Interviewer: The target is the peptidase M10 metallopeptidase domain-containing protein from Thermobaculum terrenum: MIYLNYTRYGGAVSHADSTWSSLGKVNIYPKPSNSSNWNLTINEYNQNDGLCGKYALGEIKLNVYYFANYNDWNRKSCVSHEFGHALGIGDHDEEYNCIALLYKVVGCFISPQSHDKKDYYDRWQ

The starting minibinder is: MTILEQMMQAYNKKKRAEPGKSNRKLVKEVVDSFVKQGKITEKEGKNYFAEMVDIVKNQKKID

Backbone model:
Amino acid sequence: MIYLNYTRYGGAVSHADSTWSSLGKVNIYPKPSNSSNWNLTINEYNQNDGLCGKYALGEIKLNVYYFANYNDWNRKSCVSHEFGHALGIGDHDEEYNCIALLYKVVGCFISPQSHDKKDYYDRWQ
Amino acid sequence: MTILEQMMQAYNKKKRAEPGKSNRKLVKEVVDSFVKQGKITEKEGKNYFAEMVDIVKNQKKID
């Protein structure tokens, strides 16, 4: 997964890269300057919509309306969650409330948990 | 795993067990427990308390 980060939140993006890359099945890295090959873009948007971020069709959007006042933990939590979506992992229902990274509320975790890792390895062999 | 990650894991477990208890009280219990175990100093505990309260206060939905 080769990404272009157009956001001001490079620290949170780098964290999300590191924590998912450590699982060892999908290579994740920023696009090299000498390449025209990528499959993920990371952009900002600014809306009072109740969402810290969203993923669709090879694009992560990070919501500056909320990110501007987040600490590093919540920024890392949101970006790491969206990277999970980019890796093909879906959200879990409320039975996974603060049990998995891929749950609908930001801030419980900043890294994949046991269930997220299971979903990752099921998806990527 | 960082100390903050360990403390947030402990908080998450307490919140699941006691969902009606205030978030601030649950954070305090985690911080006090880590100080008592010698994993953090009392001074560090004040800083972690403030950081963790800010984390749980500013949670929003992710899509």

Where do they meet?

Designer: The binder's first and third helices flank target Trp73, while its C-terminal tail runs between the target's Gly50–Gly53 and Lys104–Val106 stretches. Every structure and binding effect here is a model's prediction, not an experimental finding.

Interviewer: Round one brings E51Y and K61R. Glu51, in the third helix, grazes target Asn71, and the tail's Lys61 makes backbone hydrogen bonds with target Gly50 and Cys52. What happens?

Designer: The pair is expected to enhance affinity and becomes the running best. Tyr51 packs against target Asn71 and Trp73 and hydrogen-bonds to the Trp73 backbone, while Arg61 keeps the backbone pairing. The added aromatic surface may help, but neither mutation is tested alone.

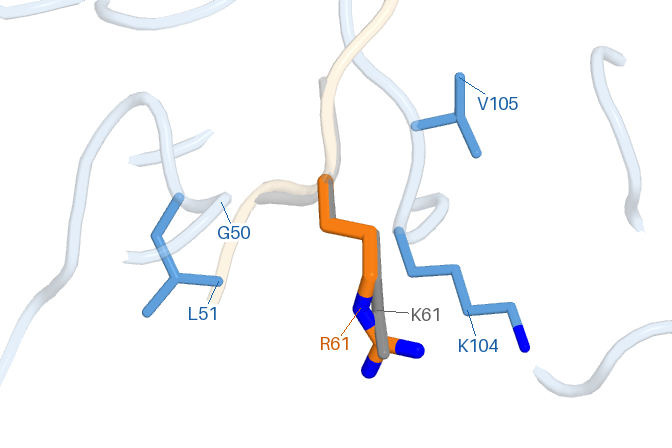
K61R beside target Gly50, Leu51, Lys104 and Val105, with the old side chain gray, the new one orange and target residues blue. Each close-up shows one of several predicted models, with close polar atoms joined by dashes; the text goes by what most predictions agree on, which may be fewer bonds.

Interviewer: Leu4, in the first helix, rests on target Trp73. What about L4W?

Designer: It scores far below the running best, with no reliable binding pose. An indole may be too bulky here.

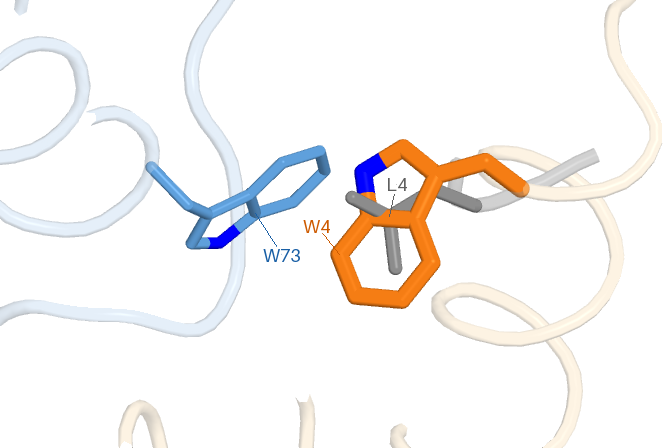
L4W beside target Trp73.

Interviewer: And E5I with N58M? Glu5 touches target Trp73, and the tail's Asn58 lies against target Tyr70, bonding to it through the backbone.

Designer: Predicted affinity drops sharply, and the binder's placement becomes uncertain. Both swap polar groups for hydrophobic ones, but their effects can't be separated.

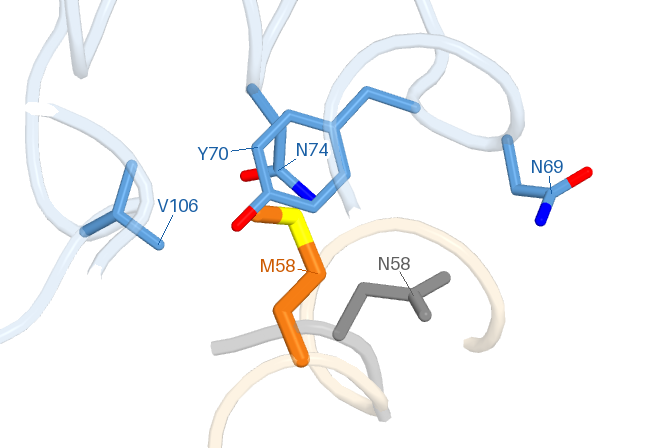
N58M, overlaid on the earlier pose, near target Asn69, Tyr70, Asn74 and Val106.

Interviewer: E5Y changes that same Trp73 contact, and D54F replaces a third-helix aspartate that hydrogen-bonds to target Asn71. The result?

Designer: Together they score far below the running best, without a convincing complex. Either ring might crowd the interface.

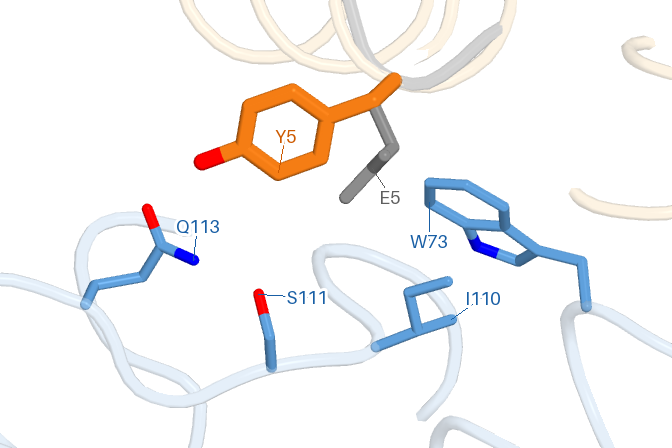
E5Y, overlaid on the earlier pose, near target Trp73, Ile110, Ser111 and Gln113.

Interviewer: How do Y51H and R61E fare? Tyr51 covers target Asn71 and Trp73, and Arg61 pairs with target Gly50 and Cys52.

Designer: They are expected to reduce affinity greatly, and no dependable pose emerges. The smaller ring, the reversed charge or both could be responsible.

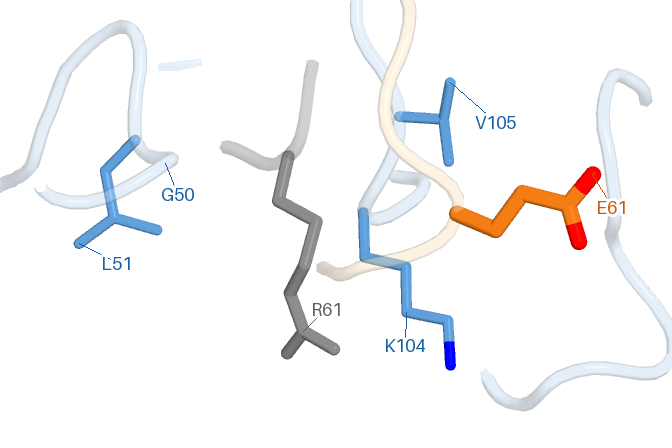
R61E, overlaid on the earlier pose, near target Gly50, Leu51, Lys104 and Val105.

Interviewer: The tail's Lys60 packs against target Tyr66 and pairs backbones with Val106. What does K60Q do?

Designer: It scores far above the running best and takes its place. Gln60 keeps those contacts, adds packing with target Gly50 and Tyr70, and hydrogen-bonds to Tyr70. A shorter, neutral amide seems to fit this tyrosine-lined spot, outweighing contacts lost by binder Asn58 and Gln59.

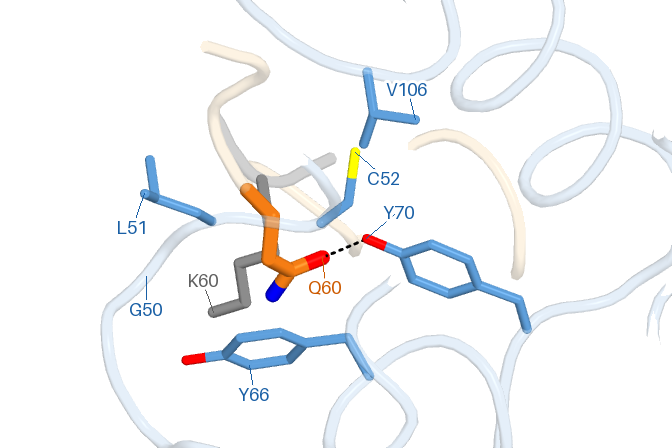
K60Q among target Gly50, Leu51, Cys52, Tyr66, Tyr70 and Val106.

Interviewer: What about D54L with D63E? Asp54 bonds to target Asn71. The terminal Asp63 touches target Leu51 and Lys54, pairs with the Gly53 and Tyr55 backbones, and sits near Asp91.

Designer: The combination falls far below the running best, with no trustworthy pose. Leucine can't make the side-chain hydrogen bond, and glutamate keeps a negative charge that target Asp91 may repel. Either could matter.

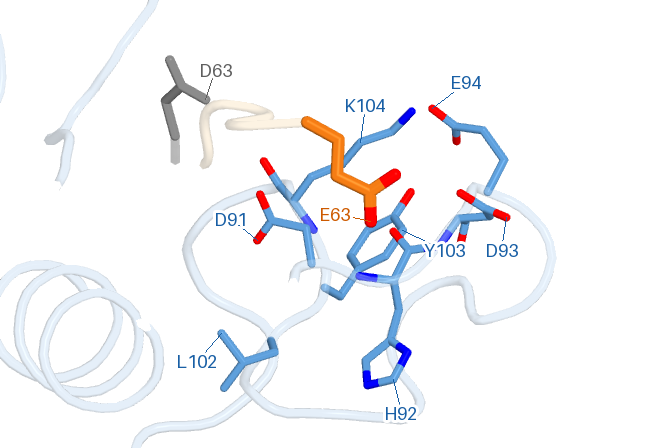
D63E, overlaid on the earlier pose, near target Asp91, His92, Glu94 and Lys104.

Interviewer: Arg16, in the first helix, touches target Asn97 and Ile99 and bonds to the Cys98 backbone. Ile55, in the third, packs on target Trp73 and Gly107, and its backbone bonds to Asn74. And with R16E and I55F?

Designer: A large loss of affinity is predicted, and the pose is unresolved. Glutamate can't donate arginine's hydrogen bond, and phenylalanine may overfill the space.

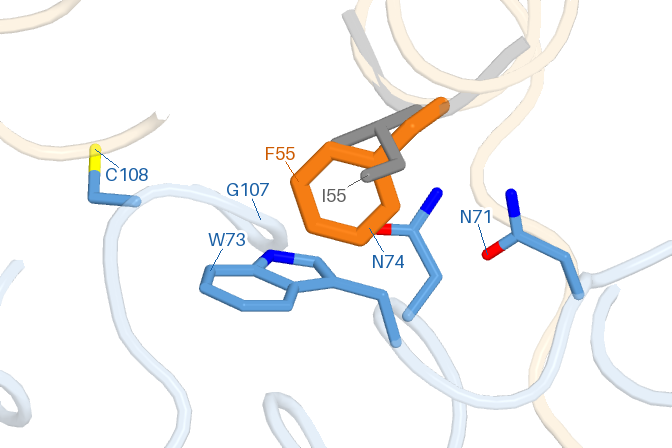
I55F, overlaid on the earlier pose, near target Asn71, Trp73, Asn74 and Gly107.

Interviewer: What does Y51H do alone? Tyr51 now packs on target Asn71 and Trp73, with hydrogen bonds to Asn71, Asp72 and Trp73.

Designer: It scores below the running best. His51 keeps only the Asn71 packing, and binder Ile55 and Glu5 each lose a contact. Tyrosine's longer reach probably matters.

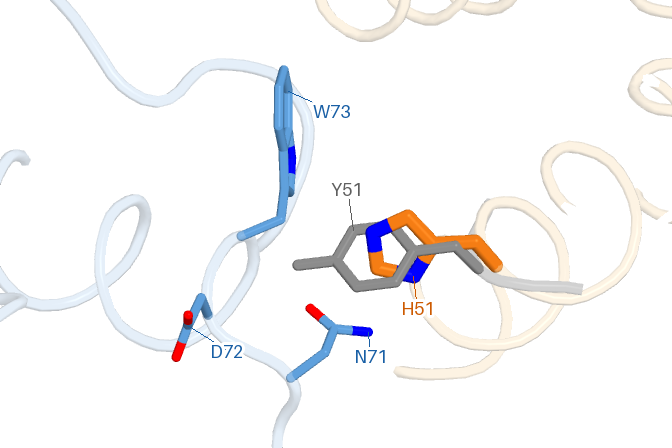
Y51H beside target Asn71, Asp72 and Trp73.

Interviewer: L4V shortens a contact with target Trp73, and R61D changes the residue pairing with target Gly50 and Cys52, close to Lys104. How do they score?

Designer: Far below the running best, with no clear placement. An acid might seem suited to a neighbouring lysine, yet both variants with an acid at 61 fare badly. Each carries a second mutation, so the cause stays open.

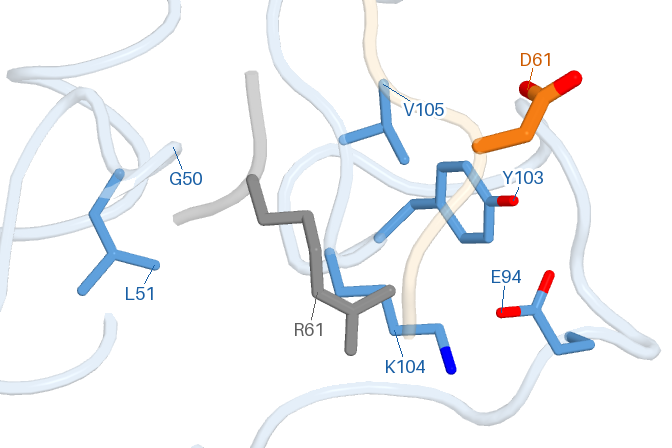
R61D, overlaid on the earlier pose, near target Gly50, Leu51, Glu94 and Lys104.

Interviewer: And I55T with Q60R? Ile55 sits against target Trp73 and Gly107, and Gln60 engages target Gly50, Tyr66, Tyr70 and Val106.

Designer: They are expected to reduce affinity greatly. Thr55 gains a hydrogen bond to target Asn71 but leaves Gly107. Arg60 loses glutamine's contacts and only brushes target Val105, while binder residues 61 and 62 also shed contacts. Arginine may unseat the tail, though threonine could contribute.

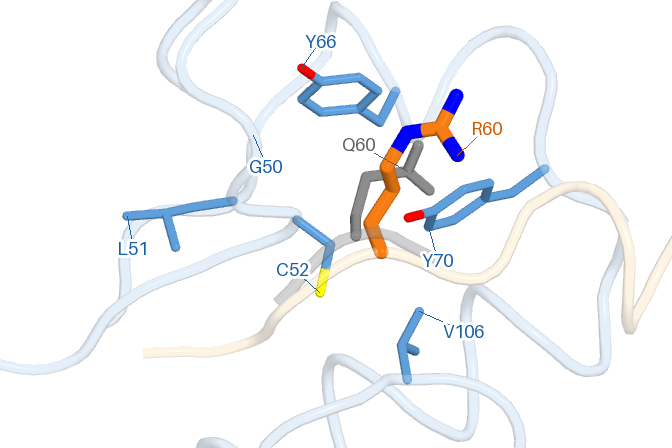
Q60R with target Gly50, Cys52, Tyr66, Tyr70 and Val106.

Interviewer: D54S alters the residue bonded to target Asn71, and D63G the one lying along target Leu51 and Gly53–Tyr55. What follows?

Designer: The design scores far below the running best and has no credible pose. Serine may fall short of its partner, and glycine gives up side-chain packing and could loosen the tail.

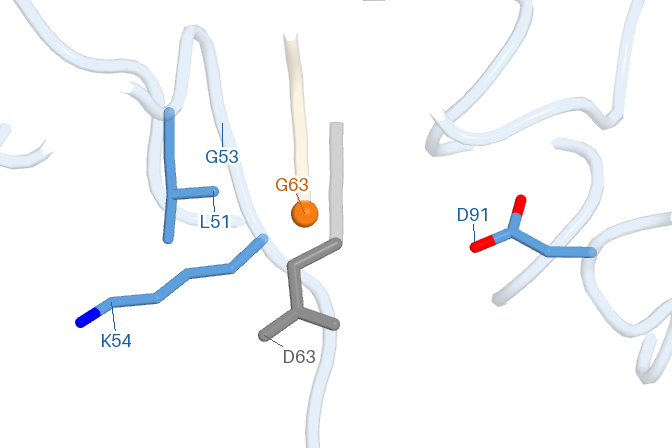
D63G beside target Leu51, Gly53, Lys54 and Asp91.

Interviewer: Glu5 touches target Trp73 and Ile110, and Ile55 touches Trp73 and Gly107. What about E5Q and I55L?

Designer: Expected affinity falls steeply, with no settled pose. The contacts don't explain so large an effect from such conservative mutations.

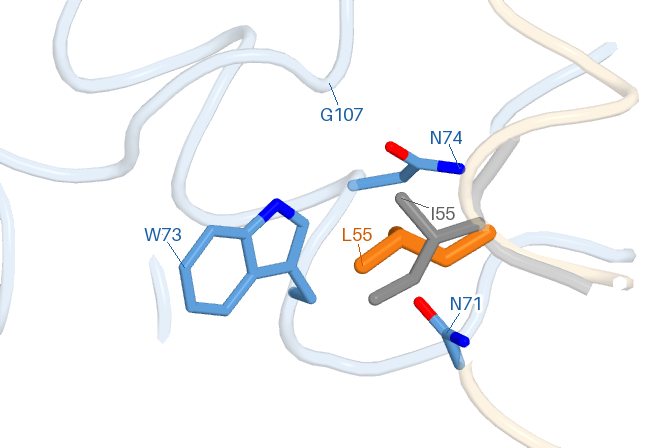
I55L, overlaid on the earlier pose, near target Asn71, Trp73, Asn74 and Gly107.

Interviewer: L4Y and M8E both change first-helix residues resting on target Trp73. The outcome?

Designer: They score far below the running best, and the complex is uncertain. Extra bulk at 4 or a charge at 8 could spoil the hydrophobic cover over the indole.

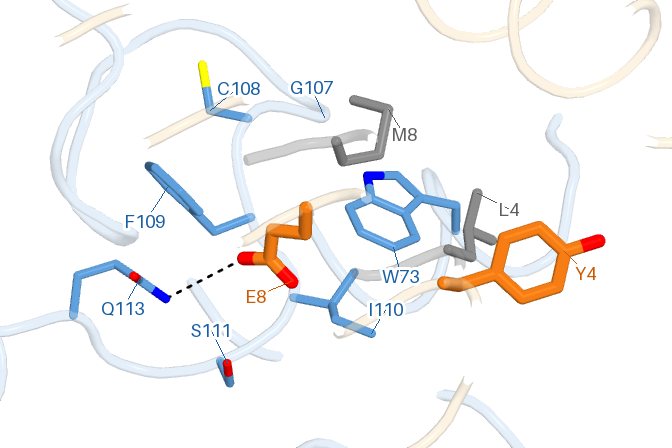
M8E and L4Y near target Trp73, Phe109 and Ile110.

Interviewer: And R61G with I62D? Arg61 pairs with target Gly50 and Cys52. Ile62 nestles among target Cys52, Cys78, His81, Glu82, Val105 and Val106, pairing backbones with Lys104.

Designer: The pair is expected to reduce affinity drastically, leaving no reliable pose. Burying an acid near target Glu82 is probably costly, and glycine may make the tail too flexible.

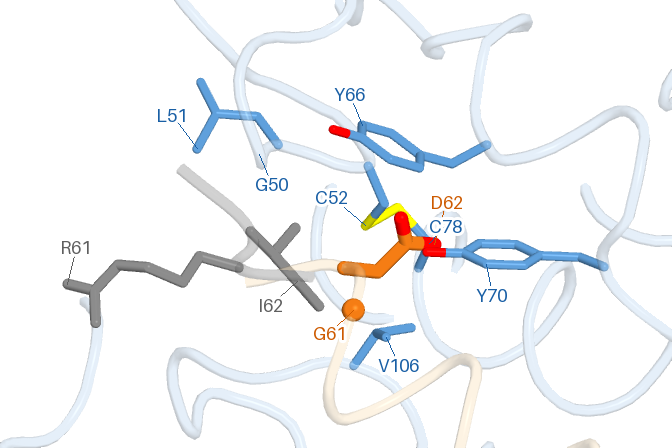
I62D and R61G, overlaid on the earlier pose, near target Gly50, Cys52, Cys78 and Val106.

Interviewer: I62A changes that same pocket residue, alongside Q9L, where the first helix grazes target Phe109 and Gln113. How do they compare?

Designer: They score below the running best. Leu9 packs on target Phe109, but Ala62 keeps only His81 and the Lys104 backbone bond, and binder Gln60 shifts away from target Tyr70. An underfilled pocket is the likeliest explanation.

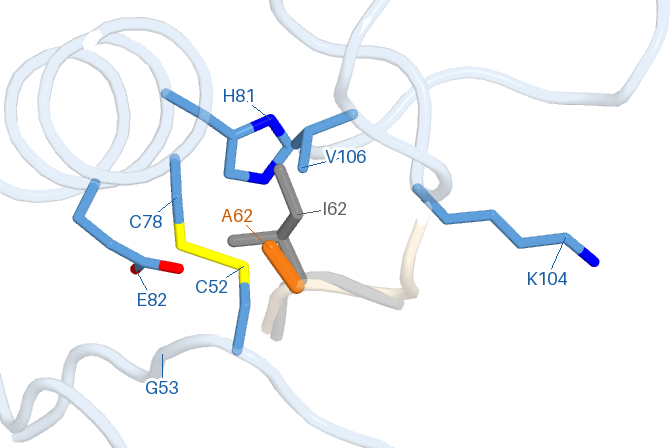
I62A among target Cys52, Cys78, His81, Glu82 and Val106.

Interviewer: Asn12, in the first helix, touches target Cys98 and Cys108 and bonds to the Cys108 backbone. Asp63 still lies along the target strand, near Asp91. What do N12V and D63Q do?

Designer: They are expected to enhance affinity, and both are carried forward. Val12 trades the hydrogen bond for packing on target Phe109, keeping both cysteines. Gln63 retains its packing and backbone bonds without the side-chain charge near Asp91. Either change could help, and the gain comes despite binder Asp54 losing its bond to target Asn71.

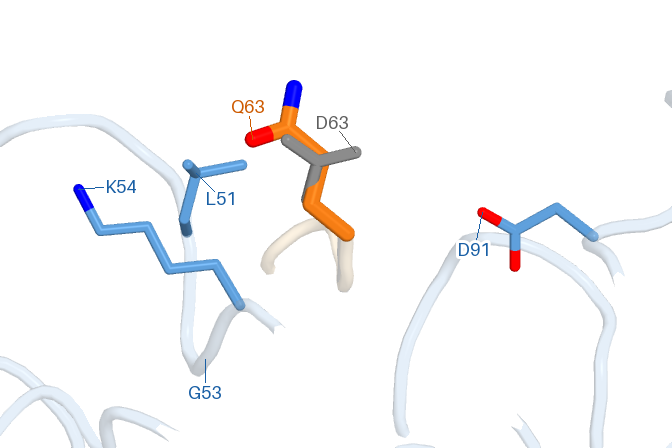
D63Q beside target Leu51, Gly53, Lys54 and Asp91.

Interviewer: Which design is best overall?

Designer: The one carrying N12V, E51Y, K60Q, K61R and D63Q. It scores far above the start, with a confidently predicted interface: MTILEQMMQAYVKKKRAEPGKSNRKLVKEVVDSFVKQGKITEKEGKNYFAYMVDIVKNQQRIQ

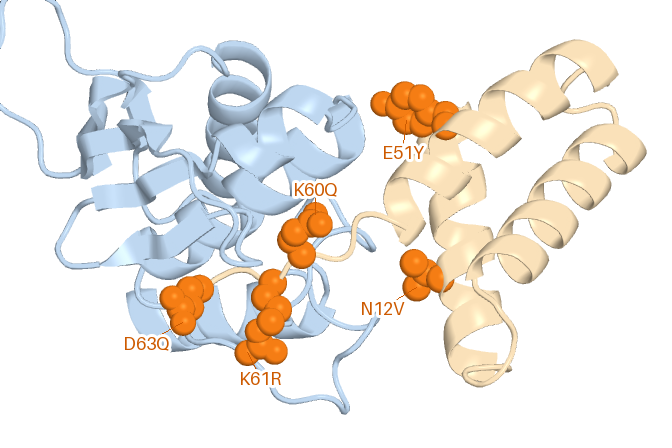
The final complex, with the target pale blue, the binder pale orange and the changed side chains as orange spheres.

Interviewer: What does this target want from a binder?

Designer: The predictions favor a tail that pairs backbones with the target, with glutamine at 60 bonding to target Tyr70 and isoleucine at 62 filling the pocket by His81. Around target Trp73, they favor tyrosine at 51 and keeping Leu4, Glu5, Met8 and Ile55, with Arg16 reaching target Cys98. Valine at 12, arginine at 61 and neutral glutamine at 63 also fit, though each arrives in a pair.

They disfavor tryptophan at 4 and histidine at 51. Less certainly, since the evidence comes from paired mutations, they argue against other new rings around target Trp73, arginine at 60, acids at 61 or 62, alanine at 62, and glycine in the tail.